Changes to a nanobody modelled against a Flavobacteriia HTH deoR-type domain-containing protein

The target is an HTH deoR-type domain-containing protein from Flavobacteriia bacterium.

Target sequence: MYFLDKLNVLTQRLDAKYDVFKSKGRYLNERQKEIKEYLIINQPLKISDIAKRFENININTIKKDLQYMKKEQIIISVGKGKGTIYLIEKEK

Starting nanobody, numbered sequentially along the chain: EVQLVESGGGLVQAGGSLRLSCAASGSIFSVLAVGWYRQAPGKQRVVVASILGTETELYSNSVKGRFTISRDNAKNTVYLQMNSLKPEDTAVYYCWLFDESDKLYWGQGTQVTVSS

This is the structural model for those sequences.
Amino acid sequence: MYFLDKLNVLTQRLDAKYDVFKSKGRYLNERQKEIKEYLIINQPLKISDIAKRFENININTIKKDLQYMKKEQIIISVGKGKGTIYLIEKEK
Amino acid sequence: EVQLVESGGGLVQAGGSLRLSCAASGSIFSVLAVGWYRQAPGKQRVVVASILGTETELYSNSVKGRFTISRDNAKNTVYLQMNSLKPEDTAVYYCWLFDESDKLYWGQGTQVTVSS
């Protein structure tokens, strides 16, 4: 067994760990994890509901968090403007 | 004032089926999204199923393959067909409905009890 084979095994282990980390939502920062947990229990929510829960966070930051979480398919939105509701797309 | 009224709950033996209905009392705009959640005594509420837009159906993993959400847009009514019921499905089931005016409506709940 050559050292190149061991490097390939290590690369595959790192790729697998990365994939598991990614698929379990580990790309979320702590604030985004808190938003996700709040949605799991209280969905459907409007951005104003989320802003009330997270009073210390600038609303533009919350908007960026929601946009990112939507892009990552963690949440989904329905509606337009201020009345848009957000729901969890993946339960876990 | 619009209210959602759930019906169709009751007592059923494990393996049985129930169909829940949720109807709007009053006038609402076209329905954009609907859903069901449930809550057992002393536990957190749990999402069951949702319809988003025209075709997107979302189910929790615990009910996939057993429950089917549907709606009748002409009647502003939402249904939950529950098959192969288990005792862990015992809960109060609540519906919610979101219309094109961005109004969100909540139901009062209907009890489902599944005996072993």

All structures and shifts in binding described here are computed, not measured.

1. The first candidate changes the nanobody at V31→I/T56→Y, in CDR1 and CDR2 respectively. Neither original residue holds a stable contact with the target. Predicted binding far surpasses that of the starting design, and the candidate becomes the parent, the design on which further changes are made. Y56 rests against target I76 and E89 and hydrogen-bonds to E89, which binder L58 now also touches. I31 makes no lasting contact. The longer reach of tyrosine is a plausible cause, although the changes are not tested separately.

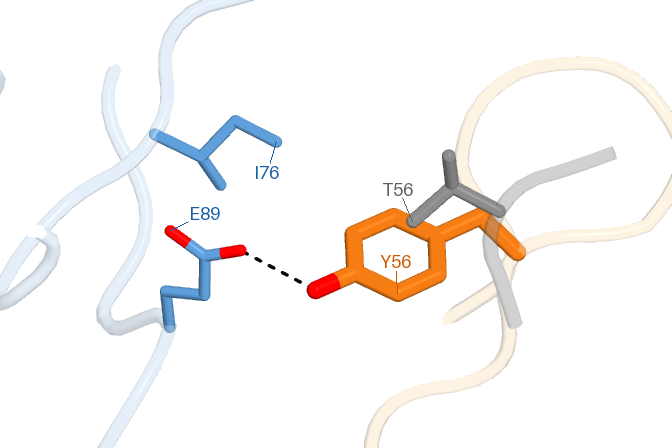
T56→Y beside target I76 and E89, with the old side chain in gray, the new one in orange and target residues in blue. Each close-up shows one of several predicted models, with close polar atoms joined by dashes; only those that persist from model to model count as bonds in the text.

2. D102→Y replaces a CDR3 aspartate that touches target G83 and hydrogen-bonds through its backbone to target K46. Computed affinity rises relative to the parent, and the change is carried forward. Y102 keeps both interactions and extends across target G79 and K80. Glycines leave the backbone of this loop exposed, and the ring probably gains by covering more of it.

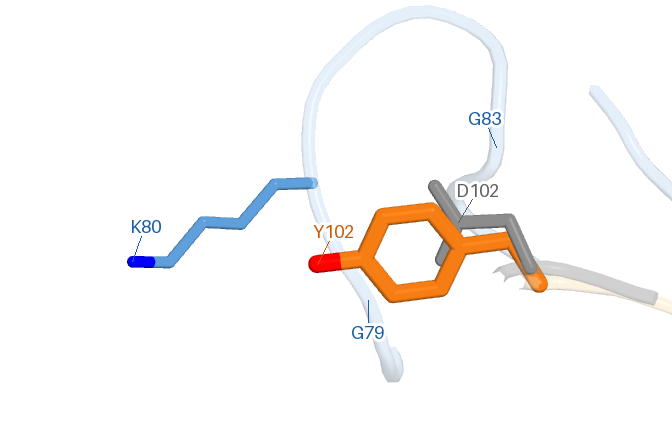
D102→Y with target G79, K80 and G83.

3. Y102→W/L104→G alters two CDR3 residues: the tyrosine covering the target's glycine-rich loop, and a leucine lying against target P44 and I85. When the pair is applied, binding is expected to weaken sharply, so the parent stays. The candidate has no reliable placement on the target. Glycine removes a hydrophobic side chain and may loosen CDR3, while tryptophan may be too bulky; either could be responsible.

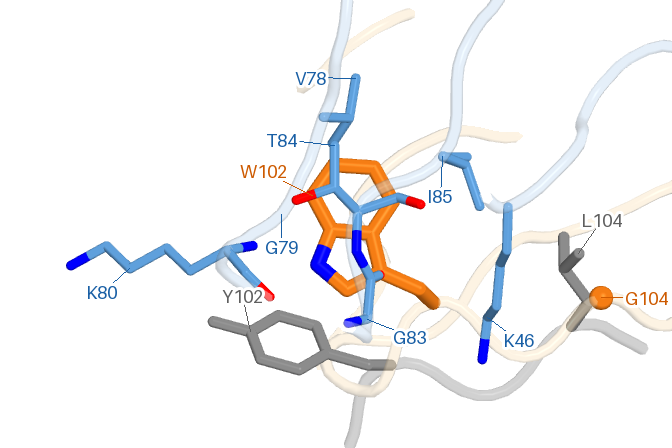
Y102→W/L104→G laid onto the parent's pose, with target K46, V78, G79, K80, G83, T84 and I85.

4. L32→T changes a CDR1 leucine that only grazes target V78. In the model, interaction with the target is strongly disfavoured, and the change is dropped. T32 grazes V78 too, so the contacts do not explain the loss. A smaller, more polar residue may support the shape of CDR1 less well.

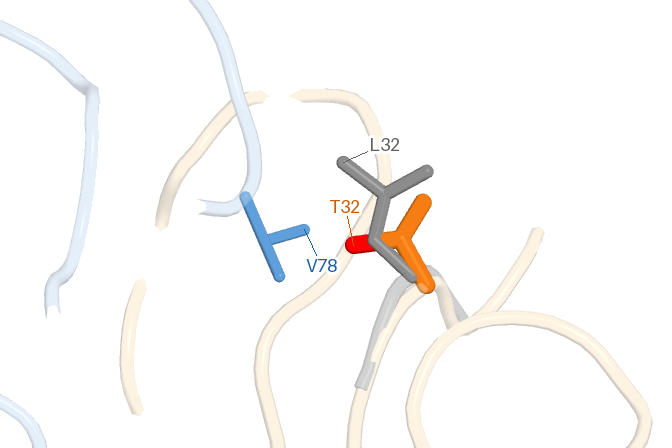
L32→T near target V78.

5. L58→Y/Y102→L replaces the CDR2 leucine that touches target E89 and the CDR3 tyrosine on the glycine-rich loop. Predicted binding trails that of the parent by a wide margin, and neither change is kept. No dependable binding pose emerges. Leucine offers the exposed target backbone neither a flat ring nor a polar group, but its effect cannot be separated from the added bulk at binder position 58.

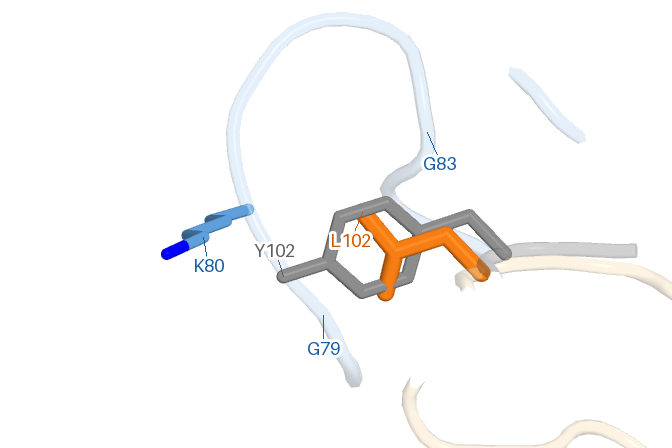
Y102→L with target G79, K80 and G83.

6. Y102→E exchanges the ring lying over target G79, K80 and G83 for a flexible acid. Computed affinity stays about level, and the parent is retained. E102 keeps the backbone bond to target K46, still touches G83, and hydrogen-bonds to the backbone of K80, G81 and G83. Binder F98 also reaches G83. Polar bonding to this loop appears able to stand in for aromatic coverage.

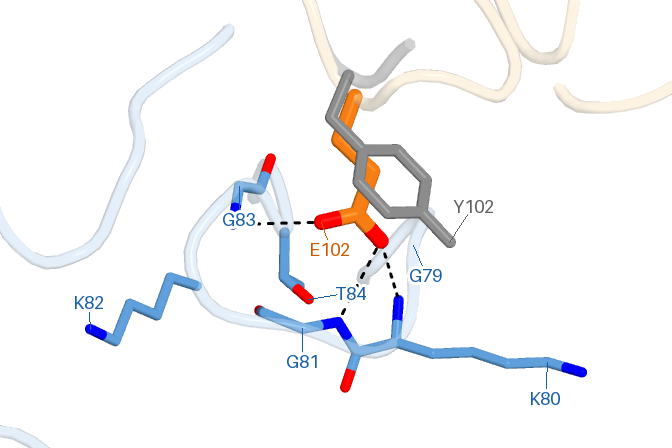
Y102→E beside the target segment from G79 to T84.

7. V34→A/Y102→Q shortens a CDR1 valine that has no persistent target contact and again replaces the tyrosine on the glycine-rich loop. With both applied, binding is predicted to strengthen, and this candidate becomes the parent. Q102 retains the backbone bond to target K46, lies against G79 and G83, and hydrogen-bonds to the backbone of K80. A34 remains out of contact, but its neighbour A33 picks up target V78. Glutamine may combine a close fit with polar bonding, and alanine may let CDR1 settle; their shares are unresolved.

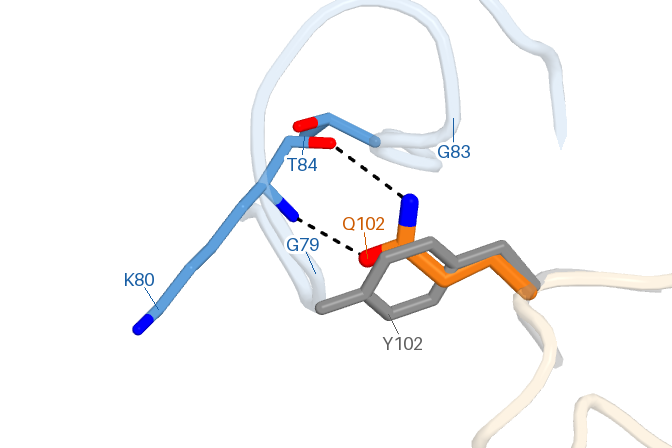
Y102→Q with target G79, K80, G83 and T84.

8. Y56→F/L58→A removes a hydroxyl from the CDR2 tyrosine, which touches target I76 and hydrogen-bonds to E89, and trims the leucine that also meets E89. The modelled interaction is disfavoured, so the parent stands. F56 touches E89 but loses the hydrogen bond and the I76 contact, and A58 hardly reaches E89. Binder L32 gains contact with target V78. The larger leucine may help hold the ring in place.

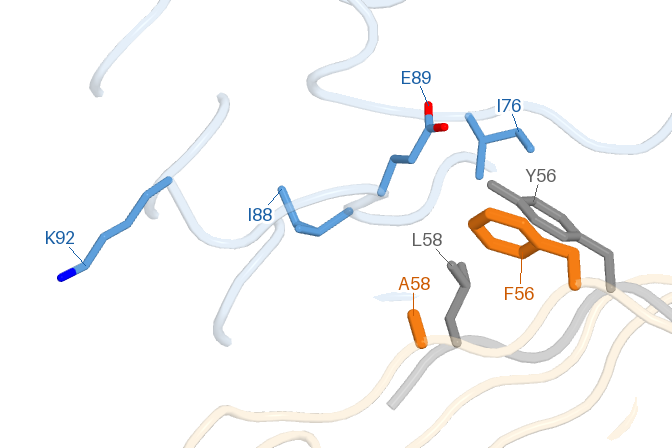
Y56→F/L58→A with target I76, I88, E89 and K92.

9. F98→Y adds a hydroxyl to the CDR3 ring that sits against target V78 and I85. Predicted binding resembles that of the parent, and the change is not adopted. Y98 keeps both contacts, adds target G79 and hydrogen-bonds to the backbone of V78 and G83. The new bonds may only repay the cost of taking the hydroxyl out of water.

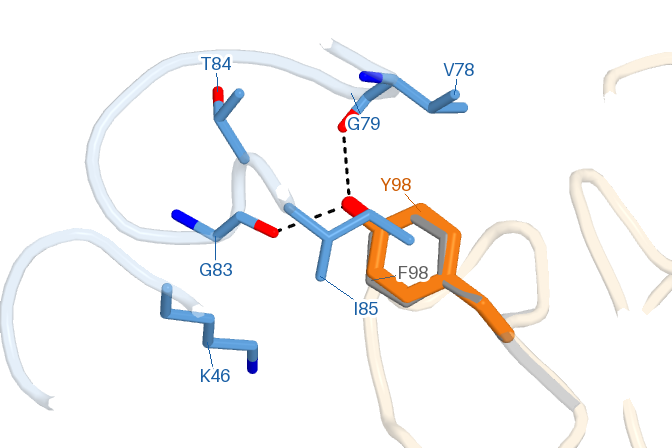
F98→Y with target K46, V78, G79, G83, T84 and I85.

10. Y59→I/F98→V replaces a CDR2 tyrosine that brushes target E91 and the phenylalanine spanning target V78 and I85. Computed affinity falls steeply, and both changes are discarded. I59 has no stable contact, and V98 reaches only I85. Binder W96 loses I85, while Q102 loses its bond to K46 and its packing against G83. A new bond from Q102 to the G83 backbone and a contact between binder L32 and V78 do not compensate. Valine probably underfills the site and unsettles CDR3, though the change at 59 may contribute.

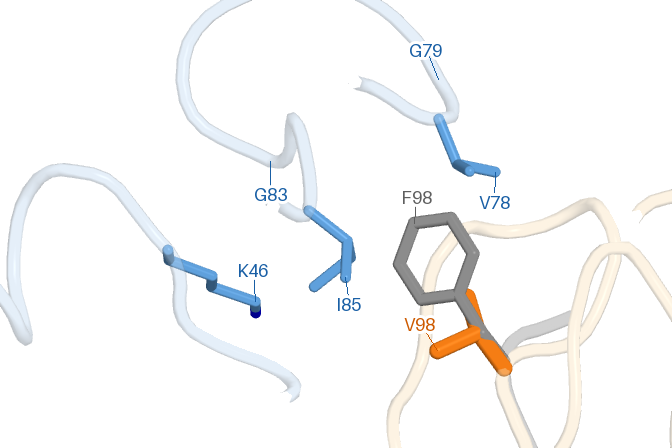
F98→V with target K46, V78, G79, G83 and I85.

11. L32→I swaps the CDR1 leucine at the edge of target V78 for its isomer. Binding is expected to persist essentially unchanged, and the parent stays. I32 makes fuller contact with V78. Since isoleucine branches as threonine does, the loss in candidate 4 more likely reflects size or polarity than branching.

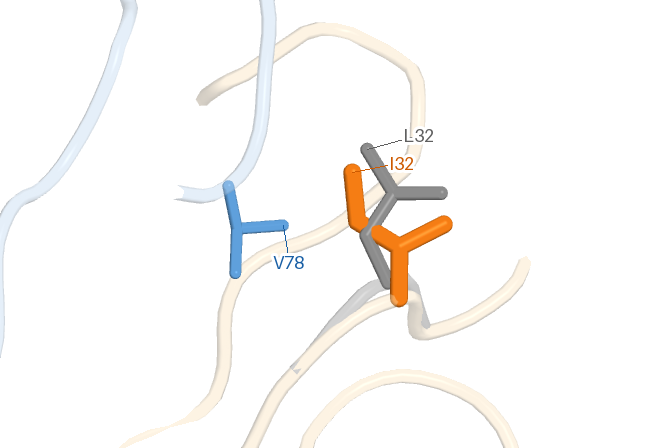
L32→I near target V78.

12. F29→S/F98→Y changes a CDR1 phenylalanine with no lasting target contact, along with the ring against target V78 and I85. The predicted interaction is largely unaffected, and neither change is carried forward. Y98 makes the same contacts as in candidate 9, and S29 forms no stable ones. As F98→Y alone is also neutral, the ring at binder position 29 seems to add little to binding.

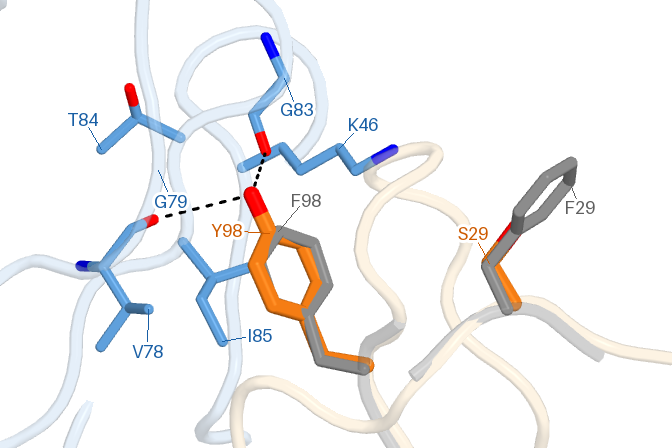
F29→S/F98→Y with target K46, V78, G79, G83, T84 and I85.

13. Y56→Q/Q102→T replaces the tyrosine engaging target I76 and E89 and the glutamine engaging the glycine-rich loop. Modelled binding trails that of the parent, which is kept. Q56 only skims I76 and E89. T102 retains the K46 bond and the G83 contact but loses G79 and the bond to K80, although binder F98 now touches G79. Both new side chains engage less of the target, so either could account for the decline.

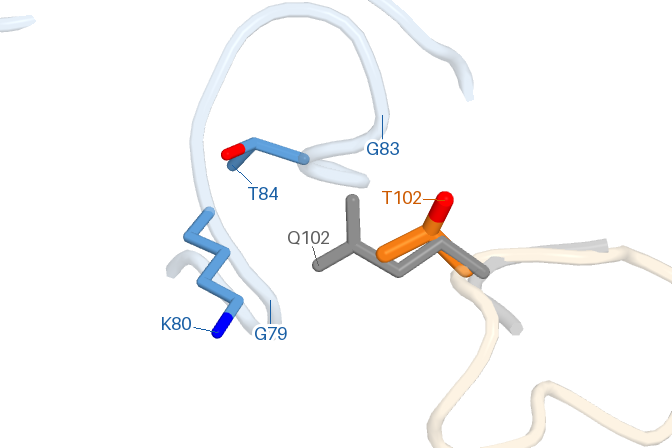
Q102→T with target G79, K80, G83 and T84.

14. S50→Y/F98→I enlarges a CDR2 serine that lightly touches target Q43 and L87 and replaces the ring on target V78 and I85. Predicted affinity falls markedly, and the pair is dropped. The model cannot place this candidate with confidence. Tyrosine may crowd a space that suits serine, and isoleucine lacks the broad face of phenylalanine, but neither effect is isolated.

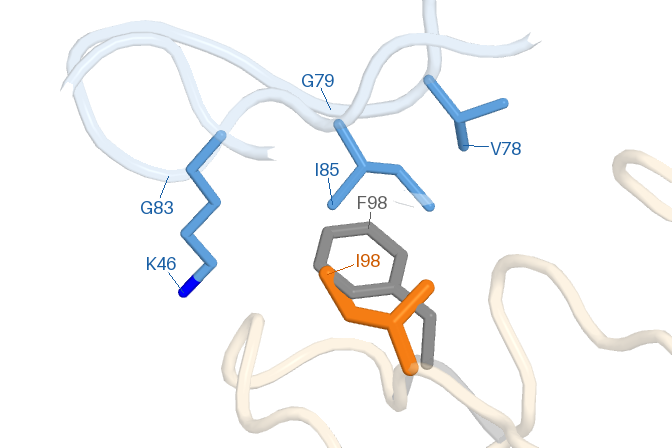
F98→I laid onto the parent's pose, with target K46, V78, G79, G83 and I85.

15. F98→L puts an aliphatic side chain in place of the ring against target V78 and I85. With this single change, binding is expected to weaken, so F98 remains. L98 still touches both residues, yet binder Q102 loses its K46 bond and G83 contact, and binder L104 loses I85. Hydrophobicity alone appears insufficient: the ring probably also braces the surrounding CDR3 residues.

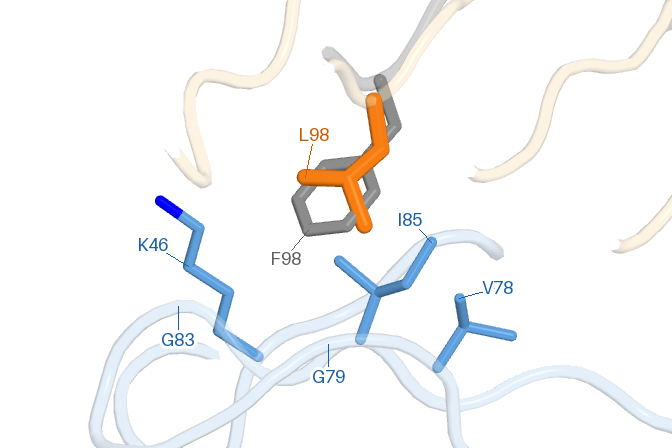
F98→L with target K46, V78, G79, G83 and I85.

16. Y56→F/F98→Y removes the hydroxyl bonded to target E89 and adds one to the ring on target V78 and I85. The computed interaction is about the same, and the parent is retained. F56 keeps target I76 without the E89 bond. Y98 again bonds to the backbone of V78 and G83 and touches G79, which binder Q102 gives up. With F98→Y neutral by itself, the hydroxyl at 56 looks dispensable, which points to L58→A as the likelier cost in candidate 8.

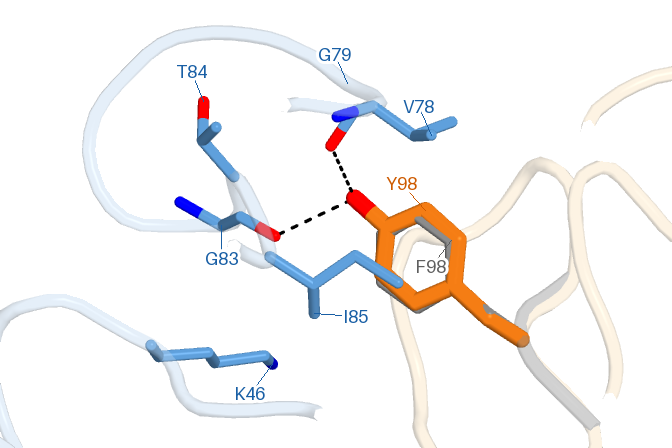
F98→Y with target K46, V78, G79, G83, T84 and I85.

17. Y56→N/L58→Y changes both CDR2 residues that meet target E89, the first of which also touches I76. Predicted binding trails that of the parent, and the changes are not kept. N56 holds no stable contact, while Y58 lies against E89. Binder L32 gains target V78, but Q102 loses its bond to K46. A ring at 58 apparently does not replace one at 56, perhaps because it leaves I76 less covered.

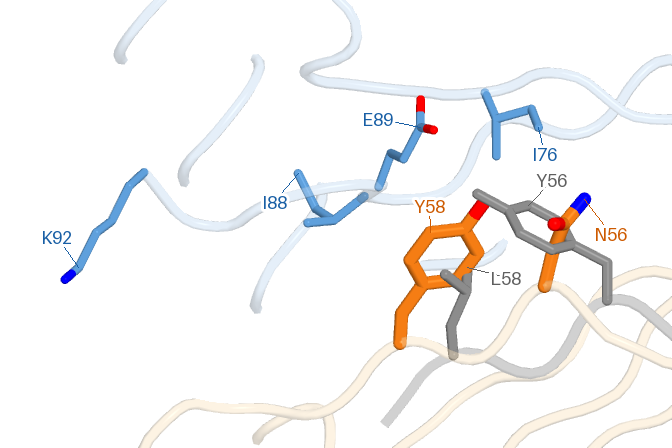
Y56→N/L58→Y with target I76, I88, E89 and K92.

The best design overall is candidate 7, which differs from the start by V31→I/V34→A/T56→Y/D102→Q. Its predicted binding is far stronger than that of the starting nanobody, and its interface is modelled with confidence.

Final sequence: EVQLVESGGGLVQAGGSLRLSCAASGSIFSILAAGWYRQAPGKQRVVVASILGTEYELYSNSVKGRFTISRDNAKNTVYLQMNSLKPEDTAVYYCWLFDESQKLYWGQGTQVTVSS

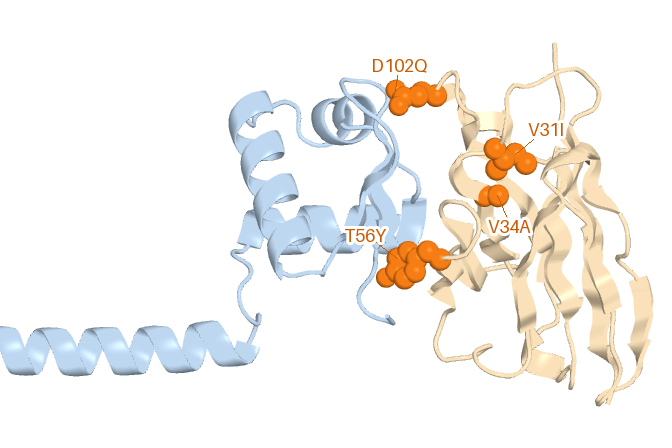
The final complex, with the target in pale blue, the binder in pale orange and side chains that differ from the start as orange spheres.

The predictions favour a binder that covers the target's hydrophobic strand residues I76, V78, I85 and L87, together with P44. Binder A33, L52, W96, F98, L104 and W106 supply this cover. Around it, framework Q44, R45 and V47 meet target I41 to Q43, with R45 bonding to the target backbone, and the backbone of binder N61 bonds to target E91. Most of these residues are never varied, so their importance is inferred from contacts alone.

Among the varied binder positions, the predictions favour an aromatic ring at 98, either phenylalanine or tyrosine, and another at 56 against target I76, supported by leucine at 58. Position 102 suits a side chain long enough to cover or hydrogen-bond to the loop from target G79 to G83: tyrosine and glutamate perform alike, and glutamine, paired with A34, appears in the best design. Position 32 suits leucine or isoleucine.

The clearest changes to avoid are threonine at 32 and an aliphatic residue at 98. Glutamine or asparagine at 56, alanine or tyrosine at 58, tyrosine at 50, isoleucine at 59, glycine at 104, and tryptophan, leucine or threonine at 102 occur only in paired changes with weaker predicted binding, so the evidence against each is less direct. Extra hydrogen bonds do not by themselves raise computed affinity, and the candidates that lose the bond from the backbone of binder residue 102 to target K46 all fare worse.